Designing a minibinder against a Clostridium DUF1284 protein

The target is a DUF1284 domain-containing protein from Clostridium, possibly just one domain of it.

Target sequence: MESIRIKPHHLLDILKLHGKGIEVFVKDMEFGHDFYKIANEIINLEVSEVTFTRDCDDICEPCKHRANNECSDYVSFLDNYSKDKLNKEIDDRLLKILGIKEEESYKLEDIFNLLMKKLSYSLFEEVWEYANEEELQFRFAFTIMGTYKVLEKYKYKDV

Starting binder, 73 residues: QSNLTLEEKKEKHIFGKERFKKDAKPFLEWYSANPELNSEKDLEIAIKVVDKYLELFDEFLELGLYDGIFDVY

The predicted pose of the binder on its target:
């Protein structure tokens, strides 16, 4: 896939998990979303361009039966209304801090270089304000490491 | 892709352990060498988390994997 549409926090979550040591993402058979597919394409440098959205992205689109907030475990684990609002607030903060315009196309490698400049512990404190200090430290460290790992792959792509 | 069991998922992420170990030192060396991209606090956090995760990888992998997967969607 050459181009994707993704929520900002989904990209950071993919980088975090890759930094934690995940090299191959596996399909979630319960919910049917495409996180594994998009994540594998990103870490394998198969995505060249990205647009950011706070709405349904390429990961969420295949999970159509969740559109009404009534047919999944989201009610039993989290209030889907509150989670959707929280995720949009997180993504709003990310777009603002990173200086990214929603629905504009960017080269994904340029986004990774931007992340290396902008990611800091303070960014995670501001964006995931509900998380405790240890969780924020883990989110920051693994996300910056995951970003480092993908950028290193670009260096060897032409060799 | 298939319906991987919990044990099969763990095996894939245990396979990632050796790659994490291989990547950790170069990452920390690179991060410390680029002061424009970090702060003293950020570097300290990165070192602490990487060292802790190296020490407790298998335990963190089991717990962190499930948190990370559930947090994504």
């Amino acid at each position: 896939m050459e181009s994707i549409r993704i929520k900002p926090h989904h990209l950071l979550d993919i980088l975090k998990l890759h930094g934690k040591g995940i090299e191959v993402f596996v399909k979630d058979m319960e919910f049917g979303h495409d996180f594994y597919k998009i994540a594998n394409e990103i870490i394998n440098l198969e995505v060249s361009e990205v647009t950011f959205t706070r709405d349904c992205d390429d990961i969420c689109e295949p999970c159509k039966h969740r559109a009404n907030n009534e047919c999944s475990d989201y009610v039993s684990f989290l209030d889907n209304y509150s989670k959707d609002k929280l995720n949009k607030e997180i993504d709003d903060r990310l777009l603002k801090i990173l200086g990214i315009k929603e629905e504009e196309s960017y080269k994904l490698e340029d986004i990774f270089n931007l992340l290396m400049k902008k990611l800091s512990y303070s960014l995670f404190e501001e964006v995931w304000e509900y998380a405790n200090e240890e969780e924020l430290q883990f989110r920051f460290a693994f996300t910056i490491m995951g970003t480092y790992k993908v950028l290193e792959k670009y260096k060897y792509k032409d060799v | 892709q298939s319906n991987l069991t919990l044990e099969e998922k763990k095996e894939k992420h245990i396979f990632g352990k050796e790659r994490f170990k291989k990547d950790a030192k170069p990452f920390l060396e690179w991060y410390s060498a680029n002061p424009e991209l970090n702060s003293e606090k950020d570097l300290e956090i990165a070192i602490k988390v990487v060292d802790k995760y190296l020490e407790l990888f298998d335990e963190f992998l089991e717990l962190g994997l499930y948190d990370g997967i559930f947090d994504v969607y």

The site is largely helical. At its centre is a hydrophobic surface formed by target Phe138, Phe140, Phe142, Ile144, Met145 and Tyr148, bordered by polar residues such as target Lys20, Glu23, Glu134 and Gln137. The binder starts with two helices laid across it. All structures here are computed, and every gain or loss in binding is a prediction rather than a measurement. Residues belong to the binder unless marked as the target's.

1. Phenylalanine goes in place of Leu4, proline in place of Phe20 and valine in place of Phe27. Leu4 has no stable contact, Phe20 rests on target Met145, and Phe27 covers target Ile144, Met145 and Tyr148. The variant comes out far behind the start in the prediction. It docks differently, and of the new residues only Val27 even grazes the target, at Ile144. Lost aromatic packing and a proline within the first helix are both plausible causes.

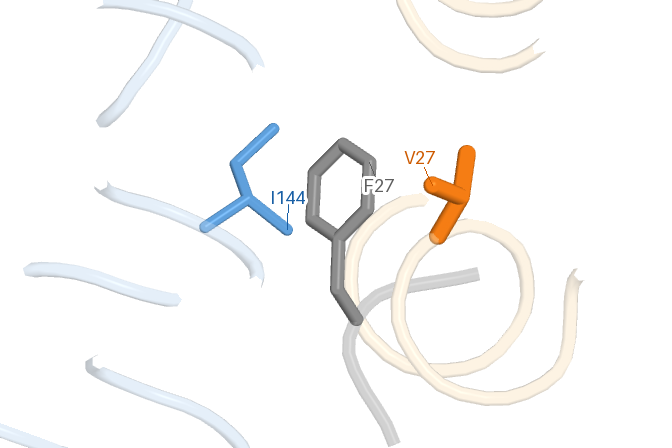
Valine in place of Phe27 near target Ile144, with the old binder laid onto the new pose; the old side chain is gray, the new one orange and target residues blue. Throughout, dashed lines are the polar contacts of just the one model drawn; only those that persist from model to model count as bonds in the text.

2. This trial puts serine in place of Gln1 and phenylalanine in place of both Tyr53 and Tyr73. Gln1 is free, Tyr53 lies against target Lys20 and Phe142 and hydrogen-bonds to that lysine's backbone, and Tyr73 touches target His33 and Tyr74. The prediction is about level, so the start is kept. Phe73 settles on target His10, His33 and Lys83, while Phe53 retains its packing, suggesting that the hydroxyl there is dispensable.

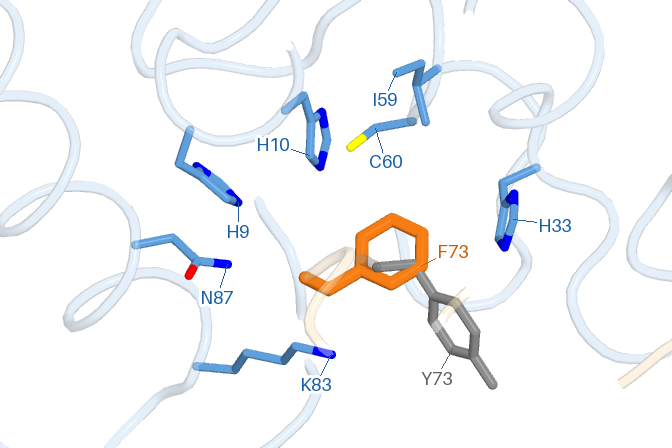
Phenylalanine in place of Tyr73, with target His10, His33 and Lys83.

3. Next come arginine in place of Lys12, which touches target Val26, and proline in place of Arg19, which forms a salt bridge with target Glu23. Predicted binding is essentially unchanged. Arg12 adds a backbone hydrogen bond to target Val26, and Pro19 gives up the bridge. Either both effects are minor or they cancel.

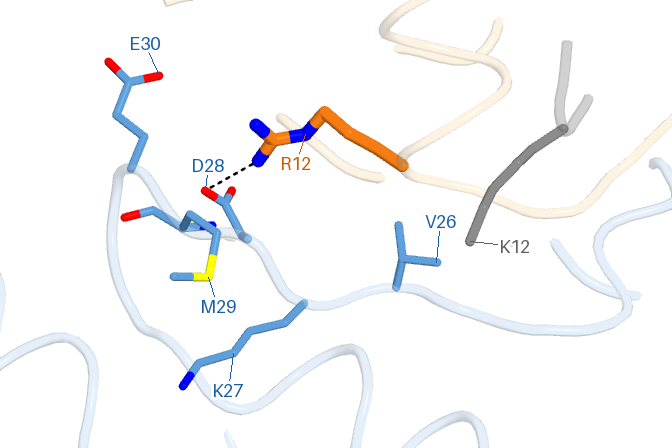
Arginine in place of Lys12 near target Val26, with the old binder laid onto the new pose.

4. Serine goes in place of Phe20, which sits on target Met145, and histidine in place of Val72, which contacts target His10 and Phe35. This pair comes out behind in the prediction. In a shifted pose, Ser20 hydrogen-bonds to the backbone of target Gly19 and His72 only brushes target Arg139. The new polar bond probably cannot repay the lost hydrophobic contact.

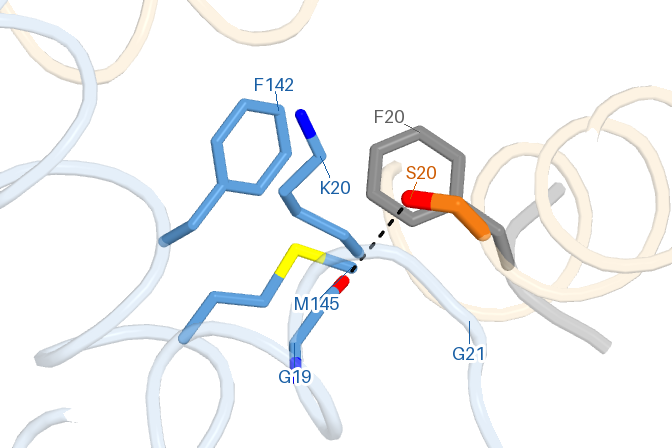
Serine in place of Phe20, with target Gly19, Phe142 and Met145.

5. The mutations are tryptophan in place of Phe20 and phenylalanine in place of Lys41, whose partners are target Met145 and Tyr121 respectively. The prediction puts the variant far behind. No reliable pose emerges, so there are no contacts to explain the loss or assign it to either mutation.

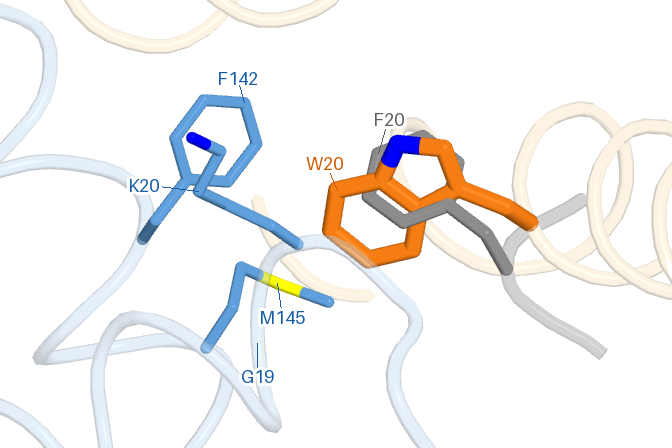
Tryptophan in place of Phe20, with target Lys20, Phe142 and Met145.

6. Here we have tyrosine in place of Arg19, phenylalanine in place of Lys52 and leucine in place of Phe60. The first two old residues form salt bridges with target Glu23 and Glu134 respectively, and Phe60 has no lasting contact. The design draws about level in the prediction. Tyr19 still leans on target Glu23 and Phe52 finds target Phe138, so packing may offset the missing charge pairs.

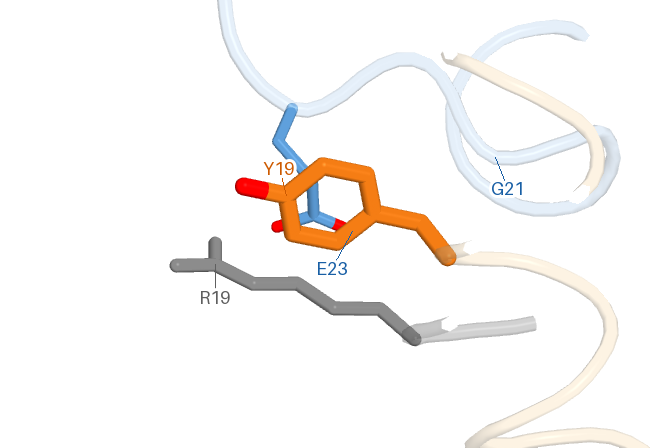
Tyrosine in place of Arg19, with target Gly21 and Glu23.

7. Alanine goes in place of Glu18, phenylalanine in place of Trp30 and glutamate in place of Lys41. Glu18 has no regular partner, Trp30 lies on target Met116 and Tyr148, and Lys41 on target Tyr121. The variant comes out ahead in the prediction and becomes the current lead. Phe30 keeps the same partners, while Glu41 hardly reaches the target. The pose shifts, bringing Phe20 onto target Phe142 and both Lys52 and Leu56 onto target Phe138. Better seating on these rings may explain the gain, though no single mutation can claim it.

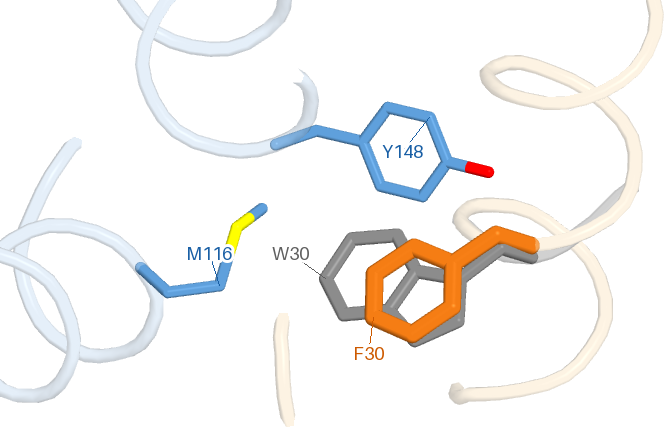
Phenylalanine in place of Trp30, with target Met116 and Tyr148.

8. The current lead receives tyrosine in place of Phe20, valine in place of Phe30 and arginine in place of Tyr73. Phe20 touches target Lys20, Phe142 and Met145, and Phe30 target Met116 and Tyr148. Tyr73 now lies on target Glu134, Glu135 and Phe138, with hydrogen bonds to target Lys16 and Glu134. In the prediction, the result falls behind. Tyr20 keeps its neighbours, but Val30 loses target Met116 and Arg73 only skims the surface, making those two the likelier causes.

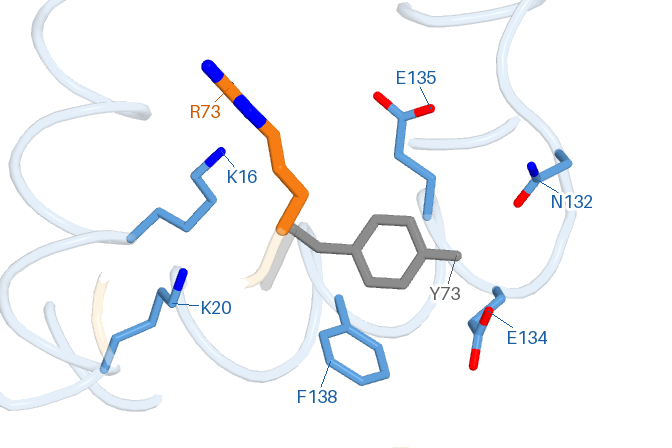
Arginine in place of Tyr73, with target Lys20, Glu134 and Phe138.

9. Asparagine goes in place of Pro26, which grazes target Tyr148, and leucine in place of Ile45, which nestles among target Tyr121, Gln137 and Phe140. The pair comes out behind in the prediction. Asn26 packs against target Tyr148 and Leu45 keeps its partners, but the binder shifts, parting Lys48 from target Gln137 and Leu56 from target Phe138. Small changes of shape may be disturbing contacts further away.

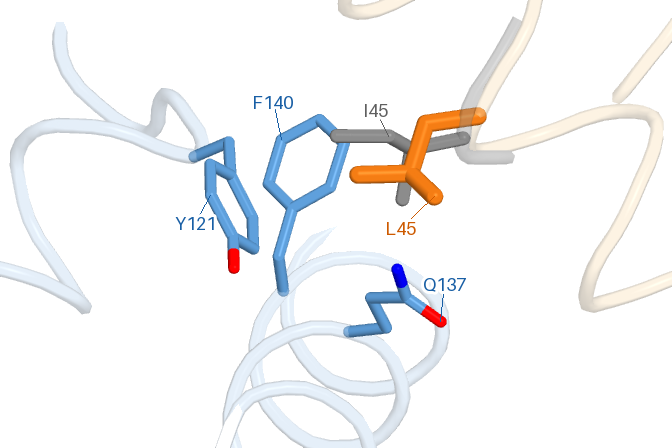
Leucine in place of Ile45, with target Tyr121, Gln137 and Phe140.

10. This trial has tyrosine in place of Arg19, leucine in place of Lys48 and aspartate in place of Tyr73. Arg19 rests on target Glu23, Lys48 hydrogen-bonds to target Gln137, and Tyr73 covers target Glu134, Glu135 and Phe138. The prediction places it behind the current lead. Tyr19 keeps its contact, but Leu48 cannot make the bond. Asp73 pairs with target Arg139, close to the like charge of target Asp13, and the C-terminal tail loses its backbone bonds to target Lys20, probably part of the cost.

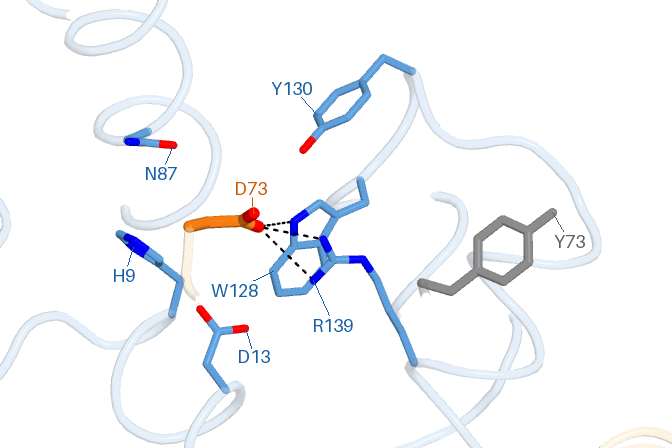
Aspartate in place of Tyr73 near target Asp13 and Arg139, with the old binder laid onto the new pose.

11. Valine goes in place of Phe20, and leucine in place of both Phe27 and Tyr73. The old rings span the site, touching target Phe142 and Met145, target Ile144 and Tyr148, and target Phe138 respectively, among others. The variant comes out behind in the prediction. Both leucines keep their packing partners, but Val20 holds only target Lys20, and Leu73 lacks the tyrosine's hydrogen bonds. Hydrophobicity alone seems a poor substitute for these larger side chains.

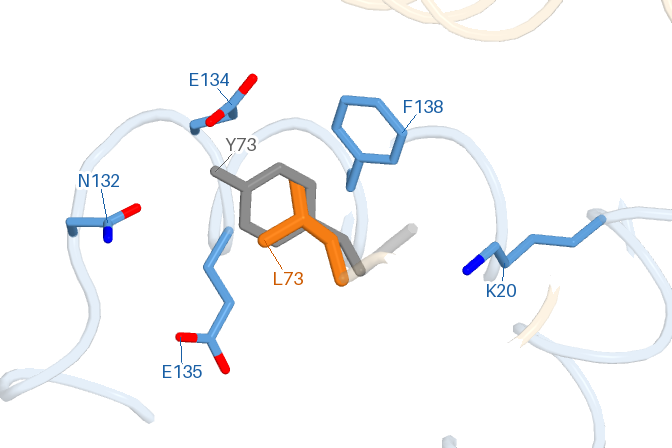
Leucine in place of Tyr73, with target Glu134, Glu135 and Phe138.

12. Next are arginine in place of Lys52, which lies on target Phe138, and tyrosine in place of Phe70, which covers target Lys20, Gly21 and Ile22 and bonds to that lysine through its own backbone. In the prediction this design comes out ahead, and both mutations are carried forward in the current lead. The partners are unchanged, so the contacts do not explain the gain. Arginine's flat guanidinium group might suit the target's ring, but that is conjecture.

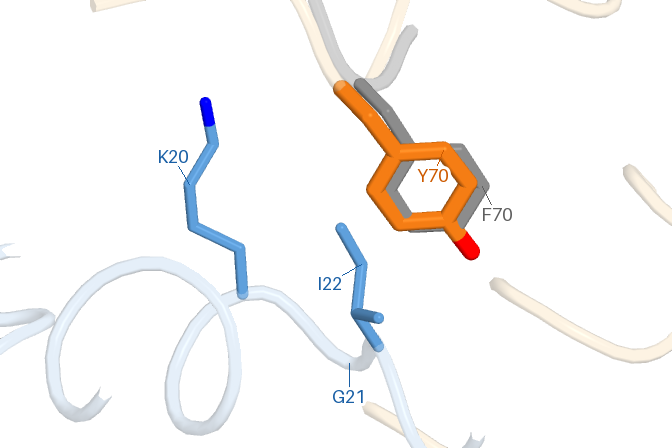
Tyrosine in place of Phe70, with target Lys20, Gly21 and Ile22.

13. Valine goes in place of Asp42 and isoleucine in place of Tyr53. Asp42 touches target Ser120 and Phe140 and hydrogen-bonds to the backbone of target Tyr121, while Tyr53 bridges target Lys20 and Phe142. The variant lands far behind in the prediction. Val42 retains only target Phe140, and Ile53 only target Phe142. Losing the aspartate's polar anchor and the ring's reach could each contribute.

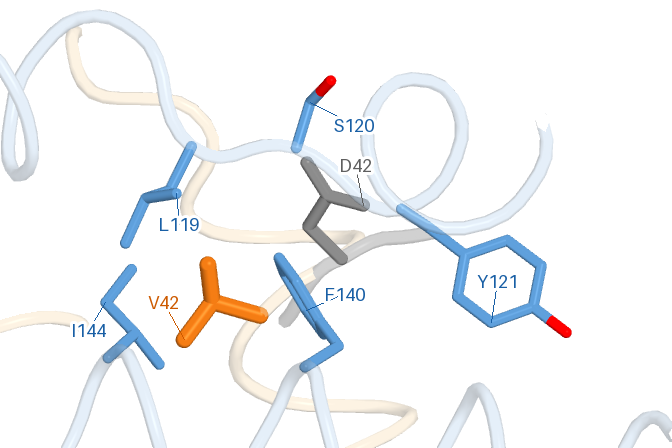
Valine in place of Asp42, with target Ser120, Tyr121 and Phe140.

14. The mutations are glutamine in place of Arg19, leucine in place of Phe27 and lysine in place of Ile69. Arg19 now bonds to the backbone of target Gly21 and touches target Glu23, Phe27 covers target Ile144, Met145 and Tyr148, and Ile69 brushes target Lys20. The prediction leaves this design far behind. Gln19 loses the bond, Leu27 keeps its neighbours, and Lys69 forms salt bridges with target Asp28 and Glu30. The pose shifts and Tyr70 leaves target Lys20, so the new charge pairs may come at the expense of a better seat.

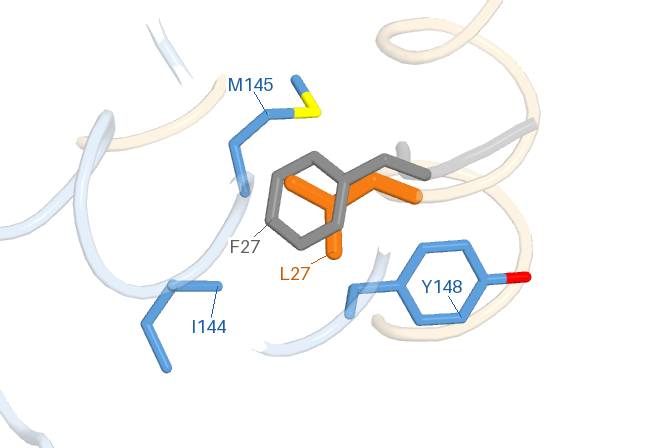
Leucine in place of Phe27, with target Ile144, Met145 and Tyr148.

15. Glutamine again goes in place of Arg19, beside target Gly21 and Glu23, now with histidine in place of Asp71, which just reaches target Lys20. The pair comes out behind in the prediction. Gln19 keeps only target Glu23, His71 has no stable contact, and Val72 slips off target Phe138. Either the missing hydrogen bond or a loosened tail could be responsible.

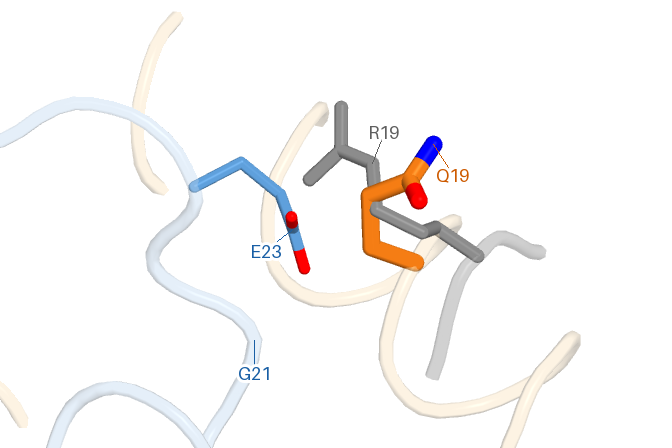
Glutamine in place of Arg19, with target Gly21 and Glu23.

16. This trial puts tryptophan in place of Glu41, tyrosine in place of Ile45 and histidine in place of Tyr70. Glu41 grazes target Tyr121, Ile45 fits among target Tyr121, Gln137 and Phe140, and Tyr70 covers target Lys20 through Ile22. It comes out far behind in the prediction. In a shifted pose, Trp41 takes target Phe140 and Ala141, Tyr45 scarcely meets target Gln137, and His70 disengages. Added bulk may be displacing the second helix while the third loses its hold.

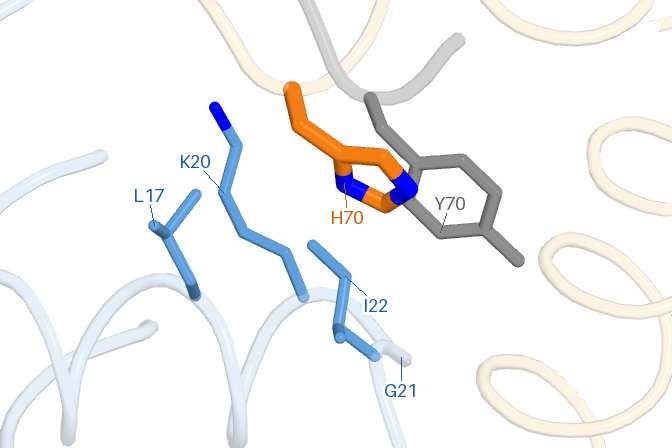
Histidine in place of Tyr70, with target Lys20, Gly21 and Ile22.

17. Serine goes in place of the free Gln1, and phenylalanine in place of both Tyr53 and Tyr70, which each lie against target Lys20. The prediction is about level, and the current lead stays. Both rings keep their packing, although Phe53 lacks the hydrogen bond. Neither hydroxyl appears essential, which hints that Arg52 supplies the gain in trial 12.

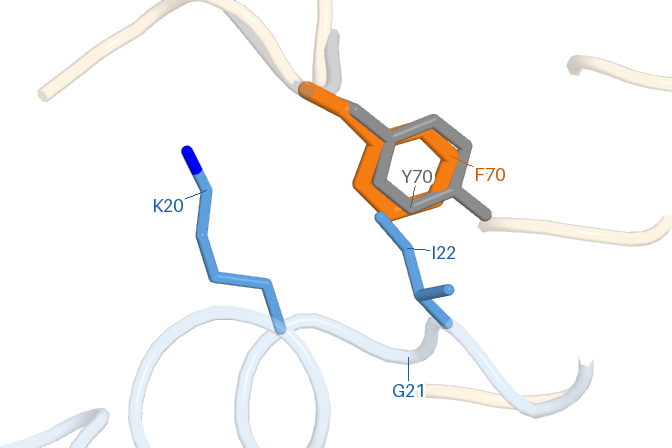
Phenylalanine in place of Tyr70, with target Lys20, Gly21 and Ile22.

18. Aspartate goes in place of Tyr53, which spans target Lys20 and Phe142, and tryptophan in place of Ile69, which brushes target Lys20. The variant comes out far behind in the prediction. Asp53 keeps only target Phe142, Trp69 finds target Ile22, and the shifted binder loses contacts from Ala24, Leu56 and Tyr70. A carboxylate against a hydrophobic ring is a likely penalty, though the tryptophan may share the blame.

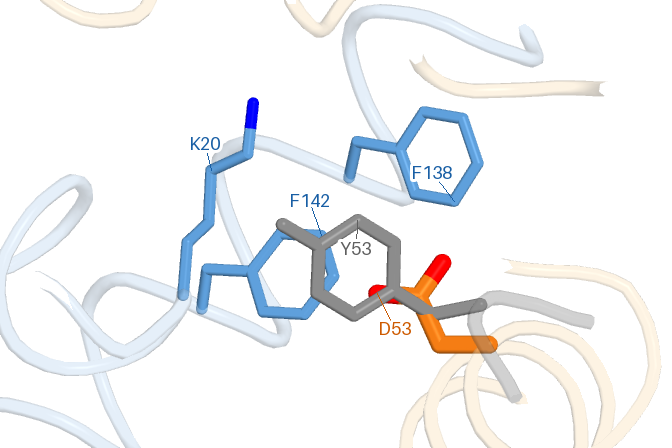
Aspartate in place of Tyr53, with target Lys20, Phe138 and Phe142.

The best design overall is that of trial 12, which comes out far ahead of the start in the prediction and has a confidently modelled interface. It carries Ala18, Phe30, Glu41, Arg52 and Tyr70.

Final sequence: QSNLTLEEKKEKHIFGKARFKKDAKPFLEFYSANPELNSEEDLEIAIKVVDRYLELFDEFLELGLYDGIYDVY

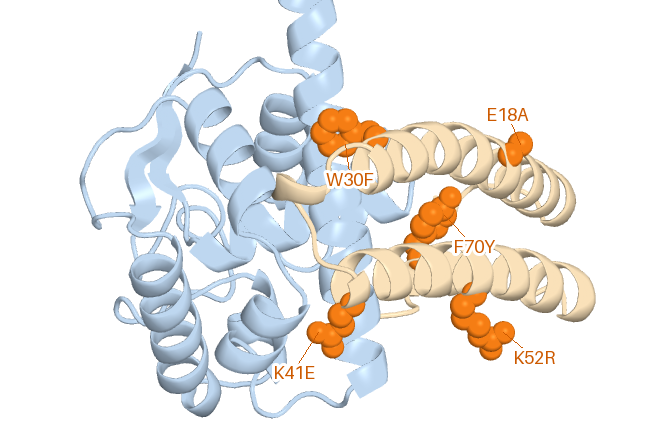
The final complex, with the target pale blue, the binder pale orange and side chains that differ from the start as orange spheres.

The predictions favor broad coverage of the target's hydrophobic surface, although every trial combines mutations, so individual preferences are inferences. On the first helix, they favor phenylalanine at positions 20, 27 and 30, covering target Phe142, Met145, Tyr148 and Met116. On the second, they favor Asp42 bonded to the target backbone, Ile45 and Lys48 beside target Gln137, and tyrosine or phenylalanine at 53. Val49, Arg52 and Leu56 gather on target Phe138. Near the C terminus, either ring serves at 70, with the backbone bonded to target Lys20, and Tyr73 supplies both packing and hydrogen bonds.

The designs predicted to bind less well are those that replace Phe20, trade interface rings for smaller or charged side chains, strip out the polar anchors at 42 and 48, or add bulk around 41 and 45. New salt bridges at the rim do not rescue designs whose tail loses its hold on target Lys20.